# Nanobody changes at the NrdH-redoxin surface

The target is NrdH-redoxin from Archaea, and the binder is a nanobody of 125 residues. The target sequence may be one domain of the full protein.

Target, NrdH-redoxin: MTRVVVYTAPNSEWCEKVKQFLKENDIRFDEVDLSKEPERIRELEQKSGQRGVPVIDVDGVIVVGFDEEKLIKALHL

Binder, starting nanobody: EVQLLESGGGLVQPGGSLRLSCAASGRTERIPATGWFRQAPGKGREFVATIHLPGDTAYYGDSVKGRFTISRDNSKNTAYLQMNSLRAEDTAVYYCAAFRFEKRPNQIRLLDLYWGQGTQVTVSS

Predicted structure:
Amino acid sequence: MTRVVVYTAPNSEWCEKVKQFLKENDIRFDEVDLSKEPERIRELEQKSGQRGVPVIDVDGVIVVGFDEEKLIKALHL
Amino acid sequence: EVQLLESGGGLVQPGGSLRLSCAASGRTERIPATGWFRQAPGKGREFVATIHLPGDTAYYGDSVKGRFTISRDNSKNTAYLQMNSLRAEDTAVYYCAAFRFEKRPNQIRLLDLYWGQGTQVTVSS
Repeated sequence: MTRVVVYTAPNSEWCEKVKQFLKENDIRFDEVDLSKEPERIRELEQKSGQRGVPVIDVDGVIVVGFDEEKLIKALHL
Repeated sequence: EVQLLESGGGLVQPGGSLRLSCAASGRTERIPATGWFRQAPGKGREFVATIHLPGDTAYYGDSVKGRFTISRDNSKNTAYLQMNSLRAEDTAVYYCAAFRFEKRPNQIRLLDLYWGQGTQVTVSS
């Protein structure tokens, strides 16, 4: 079972594009909205090496930004 | 730089109401989210509410849904938290937070997170 976590922030068309892409492909995910959980910004930095969102963690494979090609590869689509 | 000043805290009876204000000053452009967090003695900081711009979409922590309402007056750079049906467990220091983001190719990056100094809310039991 693939575990997918998406780190997001408000007012980001890229975050919305990632979530829509995952929904359209029937990929279940947990969302971490950093405006609701600012303490998890450190976790984002540790996983991805930077403070930008979206960041998608697919079973430990980290995709930074909306990168459809990398998402397809990580999700085996 | 942004300064946040909370006000409106105080002592209130269970079942009562308070309205908190968070006035922002300084460079307030490009802050797409303002929120409220609280910290009770001996506990970690808890998410209370956030309001996203544009569109004023509001989100609430489970413990306050239906009792608290977050709103914003953009002309005054001020966010408000209307707290109704207050309970003893709502006793905490309430902090305002503001988030500044920069747009980047295919992402946005958190530039700054600003916190107010806090305002005490005490609900006597």

Residues are numbered sequentially along each chain, so the nanobody numbers follow no antibody scheme. Structures and binding effects alike are computed, not measured; they are plausible, but remain predictions.

## The site

NrdH-redoxins are small redox proteins that supply electrons to ribonucleotide reductase. The modelled site combines the target's loops (Ala9 to Ser12, Leu34 to Lys36, Gln50 to Pro54, Gly65) with helix residues Trp14, Pro38 and Ile41 and strand residues Thr8 and Val64. Much of it is nonpolar, with positive charge at Lys36 and Arg51.

In the starting nanobody, CDR3 covers most of this surface. Phe99 lies against the target's Ser35 and Pro38, Leu110 against its Ile41 and Arg51, and Ile108 against its Ser12 and Val53. CDR1 and CDR2 meet the target's Pro10, Asn11, Ser35 and Lys36, while framework residues Phe37, Phe47 and Trp115 cover Lys36 and Pro38.

## 1. N106S

This candidate changes one CDR3 residue. Asn106 pairs with the target's Phe66 through a backbone-to-backbone hydrogen bond. The change is predicted to be tolerated, with computed binding about level, and the running best remains the starting design. Ser106 keeps the same backbone bond, which probably explains why the smaller side chain matters so little.

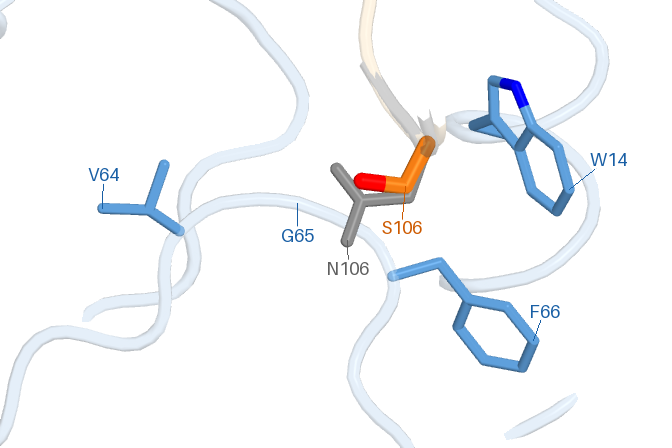
Close-up of N106S with the target's Trp14, Val64, Gly65 and Phe66; the old side chain is gray, the new one orange and the target's residues blue. The close-ups each come from a single predicted structure, whose polar contacts are dashed; some don't hold up in repeat predictions, and the text doesn't count them.

## 2. H52F + N106G

His52, in CDR2, rests on the target's Pro10 and hydrogen-bonds to its Ser35; Asn106 makes the backbone bond to Phe66. Computed binding hardly moves, so the starting design stays in place. Phe52 now touches the target's Pro10, Asn11 and Ser35, but Gly106 loses the bond to Phe66 and keeps only marginal contacts. Elsewhere, binder residues Ala33 and Phe101 leave Pro10 while Tyr59 moves onto it from Lys36, and Leu113 reaches Pro38. Gains and losses may simply offset each other.

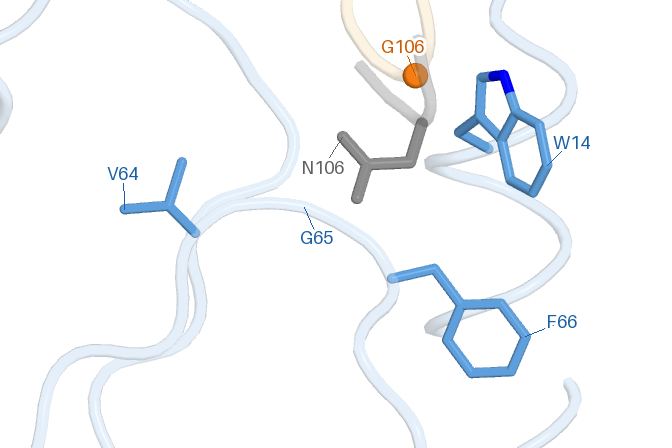
Close-up of N106G with the target's Trp14, Val64, Gly65 and Phe66.

## 3. Q107M + L110F

Both residues are in CDR3. Gln107 has only slight contact with the target, around Trp14, Val53 and Gly65, whereas Leu110 lies against Ile41 and Arg51 and shares a backbone hydrogen bond with Arg51. The modelled interaction gets plainly stronger, and both changes carry forward. Met107 now rests on the target's Gly65, and Phe110 covers Leu34 and Ile41 while keeping the backbone bond. The backbones of Leu53 and Leu111 also gain hydrogen bonds to the target's Asn11 and Arg51, though His52 loses its bond to Ser35. More nonpolar side chain over a largely nonpolar surface is a likely reason, but the two changes cannot be separated.

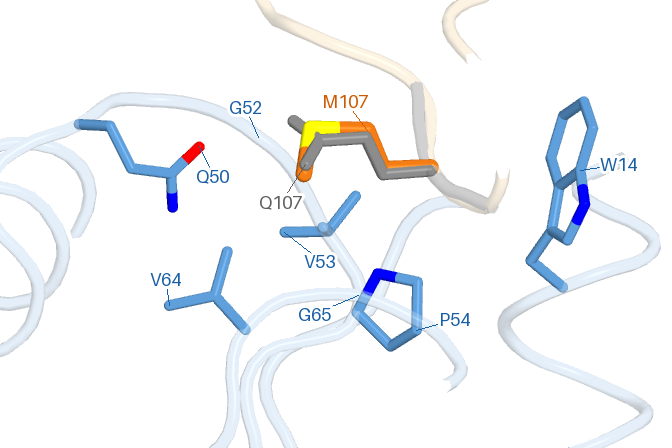
Close-up of Q107M with the target's Trp14, Gln50, Gly52, Val53, Pro54, Val64 and Gly65.

## 4. A33I

Ala33, in CDR1, has no lasting contact with the target in the running best. Replacing it with isoleucine is predicted to be advantageous by a plain margin, and Ile33 is carried forward. The new side chain reaches the target's Ser35. Its greater size probably lets it fill space that alanine leaves open, and as the only change here it can take the credit.

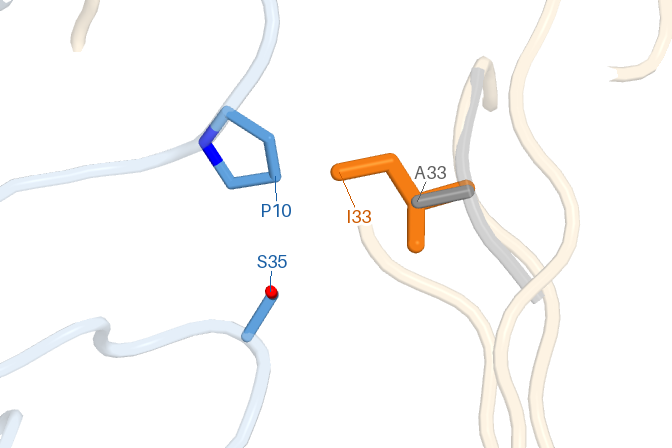
Close-up of A33I with the target's Pro10 and Ser35.

## 5. F99L + L111D

Phe99 lies against the target's Ser35 and Pro38; nearby in CDR3, Leu111 has slight contact with Arg51. Together the changes are predicted to be strongly damaging, and the running best is kept. Leu99 has only marginal contact with the target and no longer covers Pro38, while Asp111 gains a hydrogen bond from its backbone to Arg51. Contacts from Phe101, Asn106 and Met107 are also lost. The weakened contact at position 99 is a likely contributor, though the pair does not isolate it.

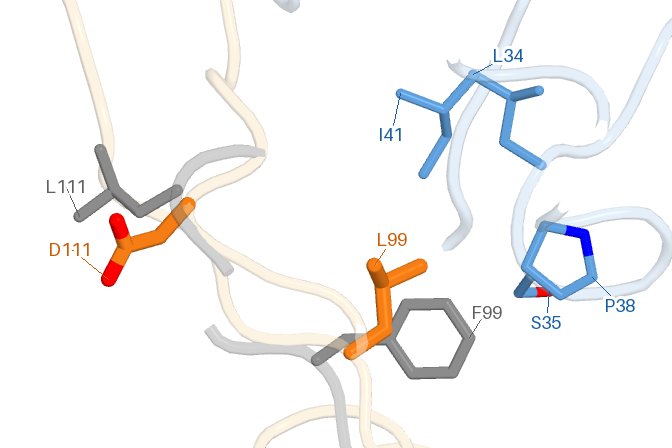
Close-up of F99L + L111D with the target's Leu34, Ser35, Pro38 and Ile41.

## 6. T57N + P105G + N106G + R109Y

Thr57 and Pro105 have no lasting target contact. Asn106 touches the target's Gly65 and Phe66 and hydrogen-bonds to Phe66, and Arg109 lies against Arg51 and Gly52. Predicted affinity plainly increases, and all four changes join the running best. Asn57 still makes no contact, and the two glycines make only slight ones. Tyr109 keeps Gly52 but leaves Arg51, the side chain of Lys103 bonds to the backbone of the target's Asn11, and Met107 shifts from Gly65 to Trp14 and Val53. Removing a positive charge from beside the target's Arg51 may help, but the set does not show which change matters.

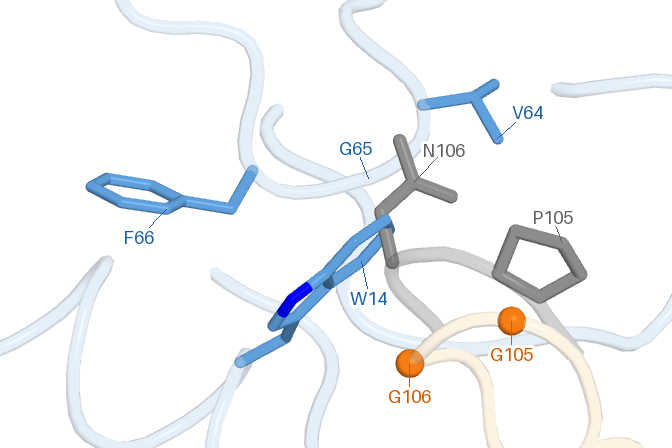
Close-up of P105G + N106G with the target's Trp14, Val64, Gly65 and Phe66.

## 7. L53S + F99V

Leu53, in CDR2, is in slight contact with the target's Asn11, and Phe99 again covers Ser35 and Pro38. Computed binding goes down sharply, and the running best is unchanged. Neither Ser53 nor Val99 holds a lasting contact. Ile33 also leaves the target's Pro10, and Met107 leaves Val64. Valine is much smaller than phenylalanine, so lost cover at Ser35 and Pro38 is a reasonable suspect, with the part played by Ser53 unknown.

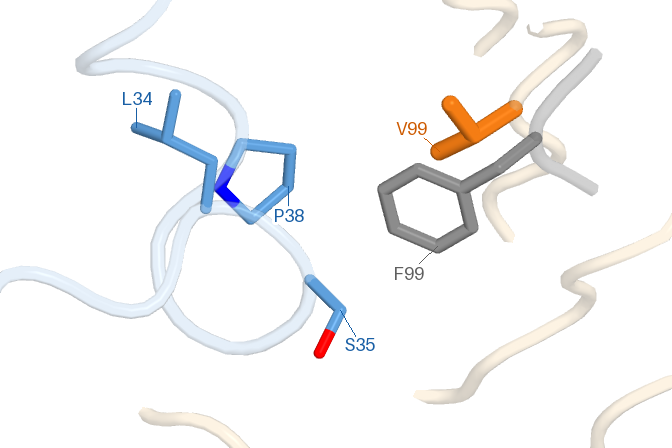
Close-up of F99V with the target's Leu34, Ser35 and Pro38.

## 8. F99V + G105W + I108M + F110Y

Four CDR3 residues change. Phe99 holds the target's Ser35 and Pro38, and Gly105 is in slight contact with Trp14. Ile108 lies against Ala9 and Ser12 with a backbone bond to Val53, and Phe110 covers Ala9, Leu34, Ile41 and Val53 with a backbone bond to Arg51. The result is a large predicted loss, and none of the four is kept. Val99 and Trp105 have no lasting contact. Met108 adds the target's Asn11, and Tyr110 adds Pro38, including a side-chain hydrogen bond to its backbone, but leaves Ala9 and Val53. The contact missing at position 99 may outweigh these additions.

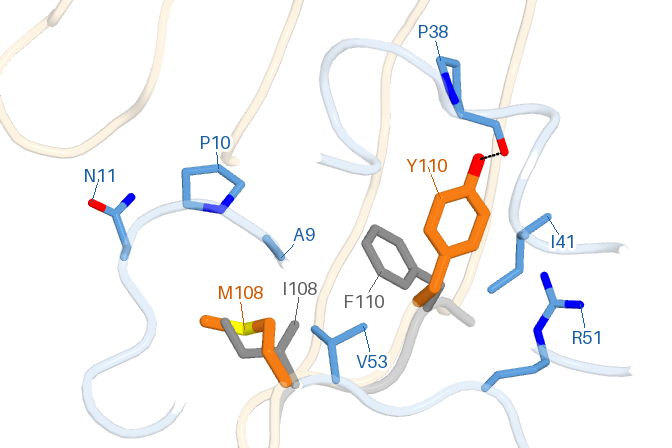
Close-up of I108M + F110Y with the target's Ala9, Pro10, Asn11, Pro38, Ile41, Arg51 and Val53.

## 9. K103Y

In the running best, the side chain of Lys103 hydrogen-bonds to the backbone of the target's Asn11. Swapping it for tyrosine leaves predicted affinity much as it was, so Lys103 stays. Tyr103 makes no lasting contact, which suggests that the lysine's hydrogen bond contributes little to the prediction.

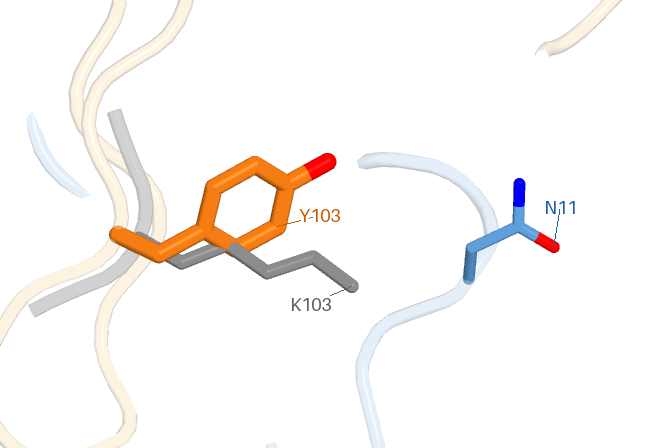
Close-up of K103Y with the target's Asn11.

## 10. H52L + K103N + M107Y

His52 rests on the target's Pro10, Lys103 bonds to the backbone of Asn11, and Met107 touches Trp14, Gly52, Val53 and Val64. The modelled interaction gets much weaker, and the running best stands. Leu52 and Asn103 keep the contacts of the residues they replace. Tyr107 retains Trp14 but exchanges the rest for Pro54 and Gly65, while the backbones of Gly105 and Gly106 gain hydrogen bonds to the target. Losing Met107's contact with the two valines could play a part, but the contacts do not account for so large a drop.

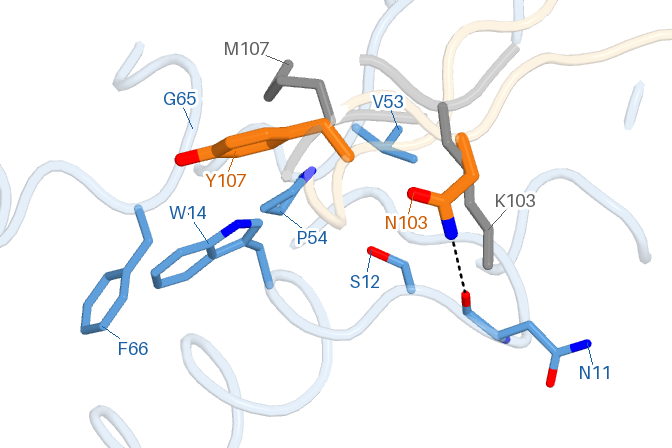
Close-up of K103N + M107Y with the target's Asn11, Ser12, Trp14, Val53, Pro54, Gly65 and Phe66.

## 11. H52R + G105D

The residues replaced are His52, which lies on the target's Pro10, and Gly105, which has slight contact with Trp14. This pair is predicted to be damaging, plainly but not drastically, and is dropped. Arg52 actually gains contact, touching Pro10 and Asn11 and bonding to the backbone of Pro10; Asp105 stays marginal, and Tyr59 reaches Pro10. The contacts therefore do not explain the loss.

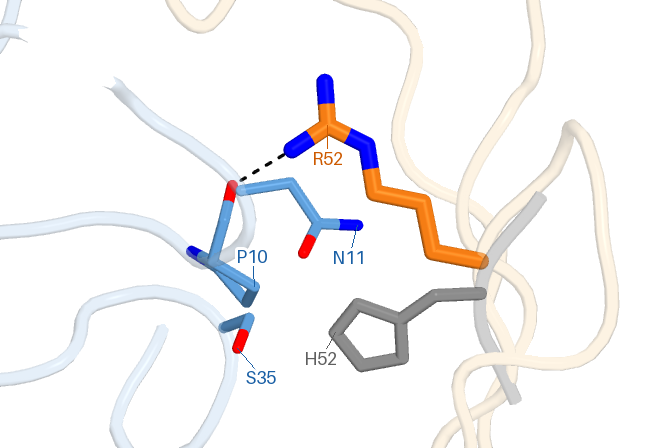
Close-up of H52R with the target's Pro10, Asn11 and Ser35.

## 12. L53Q + F99S + G105K

Leu53 and Gly105 have only slight contacts, with the target's Asn11 and Trp14, while Phe99 covers Ser35 and Pro38. Computed binding falls heavily, and the running best is retained. Gln53 and Lys105 remain marginal, but Ser99 has no lasting contact, and Ile33 leaves Pro10. New hydrogen bonds from His52 to Ser35 and from the backbone of Phe110 to Arg51 do not rescue the design. A small, polar serine is probably a poor cover for the target's Pro38.

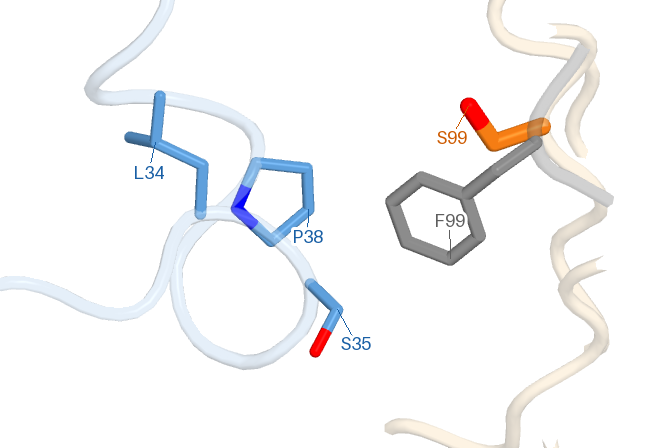
Close-up of F99S with the target's Leu34, Ser35 and Pro38.

## 13. A58T + F99I + L113V

Ala58, in CDR2, has no lasting contact with the target. Phe99 lies against Ser35 and Pro38, and Leu113 against Pro38. The trio is predicted to be advantageous by a plain margin, and all three changes carry forward. Thr58 remains out of contact, but Ile99 and Val113 hold the same target residues as their predecessors. The backbone of Phe110 gains a hydrogen bond to Arg51, while Ile33 loses Pro10 and Met107 loses Val64. Isoleucine seems large and nonpolar enough to keep the contact at position 99; the source of the gain itself is not isolated.

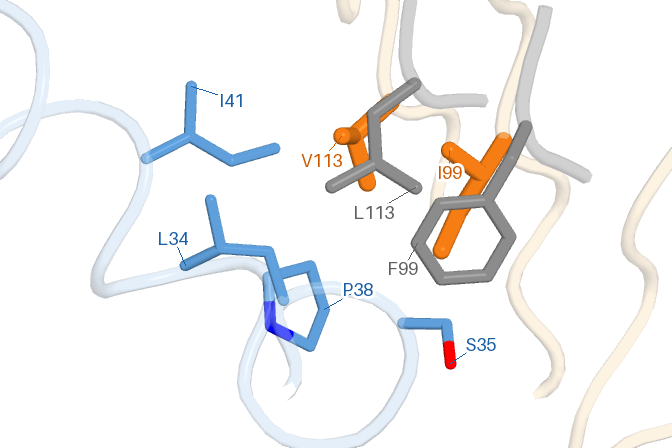
Close-up of F99I + L113V with the target's Leu34, Ser35, Pro38 and Ile41.

## 14. K103H + G106D + F110W + L111Y

Lys103 bonds to the backbone of the target's Asn11, and Gly106 and Leu111 have slight contacts. Phe110 covers Ala9, Leu34, Ile41 and Val53, with backbone bonds to Arg51. Predicted affinity decreases by a large amount, and the running best holds. Yet Trp110 keeps all of Phe110's contacts and adds Ser35, Asp106 rests on Trp14, and the backbone of Tyr111 bonds to Arg51. Only His103 clearly loses its bond. The contacts leave the drop unexplained.

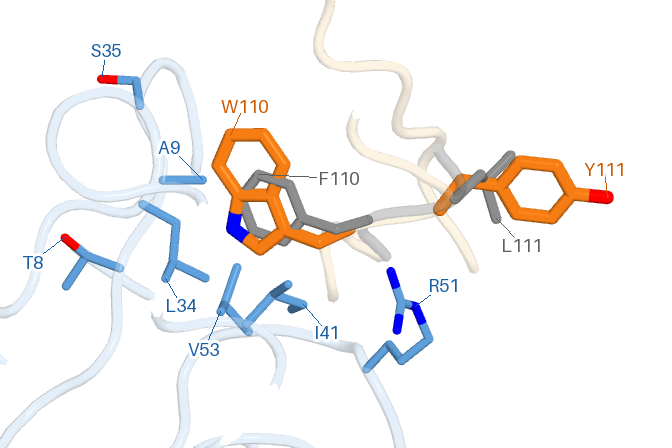
Close-up of F110W + L111Y with the target's Thr8, Ala9, Leu34, Ser35, Ile41, Arg51 and Val53.

## 15. Y109S

Tyr109 lies against the target's Gly52. Cutting it back to serine brings a plain predicted loss, and tyrosine is retained. Ser109 has only slight contact with Arg51 and Gly52, and Lys103 loses its bond to Asn11. Since K103Y lost that same bond at little cost, the missing bulk of the tyrosine is the likelier cause.

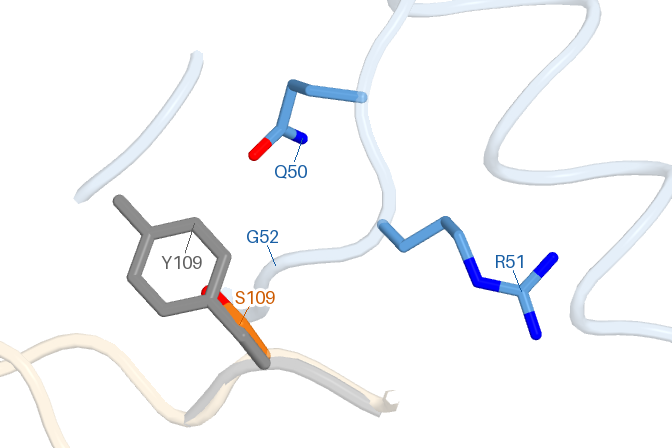
Close-up of Y109S with the target's Gln50, Arg51 and Gly52.

## 16. E29D + G55T + E102R

These residues, one in each CDR, have no lasting contact with the target. Computed binding stays about level, and none of the changes is adopted. The replacements make no lasting contact either, which fits the flat result even though E102R reverses a charge.

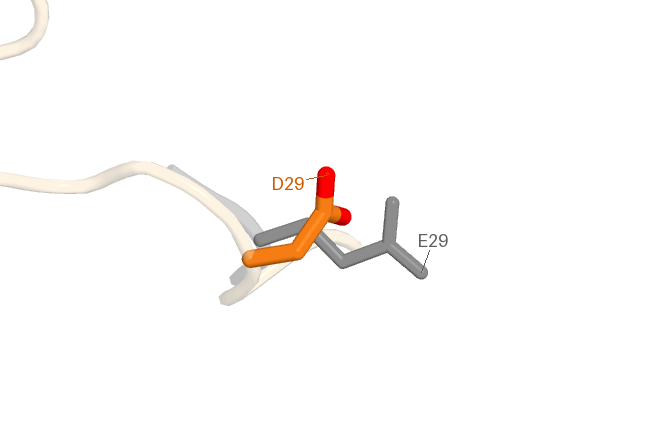
Close-up of E29D, where no target residue is close enough to be drawn.

## 17. G105P + Y109P + F110M + L111I

Gly105 and Leu111 have slight contacts with the target's Trp14 and Arg51. Tyr109 lies against Gly52, and Phe110 covers Ala9, Leu34, Ile41 and Val53 with backbone bonds to Arg51. The combination is predicted to be severely damaging, and the running best is unchanged. The model does not place the altered complex reliably, so no new contacts can be read. Proline restricts the backbone, and Pro109 may disturb the loop, but this remains a guess.

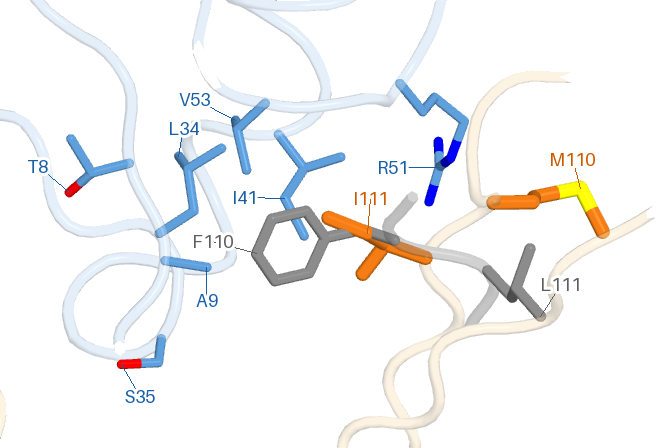
Close-up of F110M + L111I, laid onto the earlier design's pose, with the target's Thr8, Ala9, Leu34, Ser35, Ile41, Arg51 and Val53.

## 18. T50V + Y109I + F110Y + V113A

Thr50, in CDR2, has slight contact with the target's Ser35. Tyr109 lies against Gly52, Phe110 covers its nonpolar patch, and Val113 rests on Pro38. The modelled interaction gets far weaker, and all four changes are left out. Tyr110 keeps Phe110's contacts and adds a side-chain hydrogen bond to the backbone of Thr8. However, Ile109 moves from Gly52 to Arg51, Ala113 is only marginal at Pro38, and Val50 touches nothing lasting. Lys103 and Ile108 also lose contacts. Alanine's small size may cost cover at Pro38, one of several possible causes.

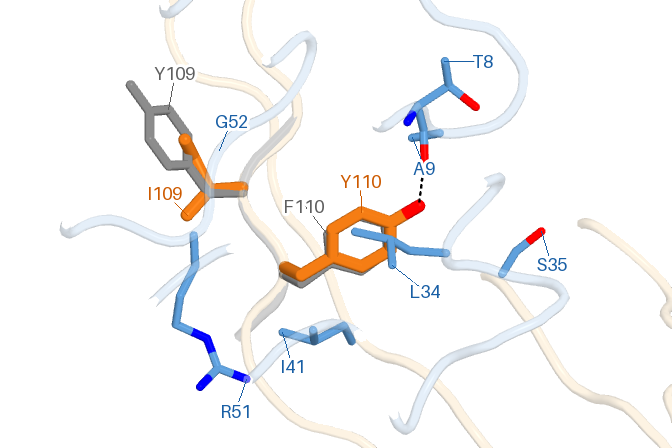
Close-up of Y109I + F110Y with the target's Thr8, Ala9, Leu34, Ser35, Ile41, Arg51 and Gly52.

## 19. G55T + F101T

Gly55 in CDR2 and Phe101 in CDR3 have no lasting contact with the target in the running best. Replacing both with threonine gives a plain predicted gain, and both changes are adopted. Neither threonine touches the target lastingly, though Met107 regains Val64. That single contact is thin evidence, so the reason stays open.

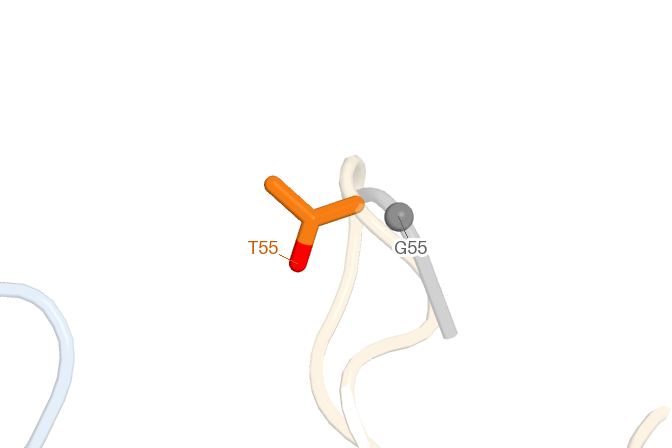
Close-up of G55T, where no target residue is close enough to be drawn.

## The best design

The last candidate is the overall best, with a large predicted gain over the starting nanobody. It combines A33I, G55T, T57N, A58T, F99I, F101T, P105G, N106G, Q107M, R109Y, L110F and L113V. In its model, Asn57 also hydrogen-bonds to the target's Asn11.

Binder, final nanobody: EVQLLESGGGLVQPGGSLRLSCAASGRTERIPITGWFRQAPGKGREFVATIHLPTDNTYYGDSVKGRFTISRDNSKNTAYLQMNSLRAEDTAVYYCAAIRTEKRGGMIYFLDVYWGQGTQVTVSS

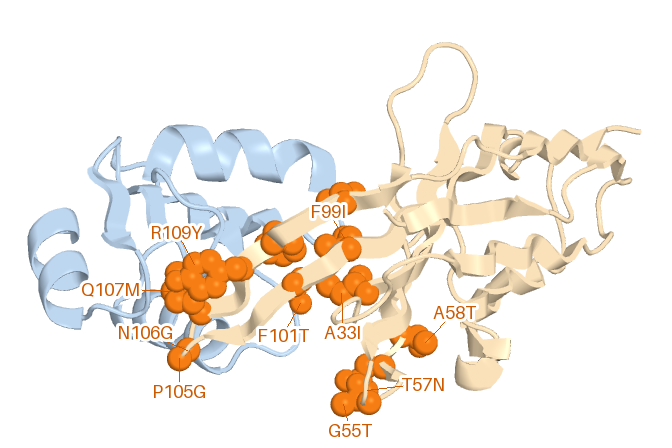
The whole final complex, with the target pale blue, the binder pale orange and the side chains that differ from the start shown as orange spheres.

## What this target wants from a binder

The predictions favor a nonpolar CDR3 surface. Position 99 should hold the target's Ser35 and Pro38: phenylalanine and isoleucine do so, while leucine, valine and serine lose that hold and appear only in strongly damaging combinations. Position 110 favors phenylalanine over the target's Leu34 and Ile41. Tyrosine, tryptophan and methionine there all coincide with large losses, but always beside other changes.

Methionine at 107 suits the area around the target's Trp14 and Val53, and valine at 113 is enough to cover Pro38. Position 109 favors tyrosine against Gly52, and the loss on changing it to serine stands on its own. In CDR1, isoleucine at 33 is the clearest single gain.

Some positions ask for less. Position 106 accepts asparagine, serine or glycine, and the hydrogen bond from Lys103 appears dispensable. Histidine at 52 remains the safest choice, since arginine and leucine there accompany losses and phenylalanine brings no gain.

The predictions advise against shrinking the side chain at 99 or 109, and they urge caution with proline at 109 and with several simultaneous changes in CDR3. Added contacts are no guarantee either: several candidates gain them and are still predicted to bind worse. Framework residues Phe37, Phe47 and Trp115 touch the target throughout but are never varied, so their importance remains untested.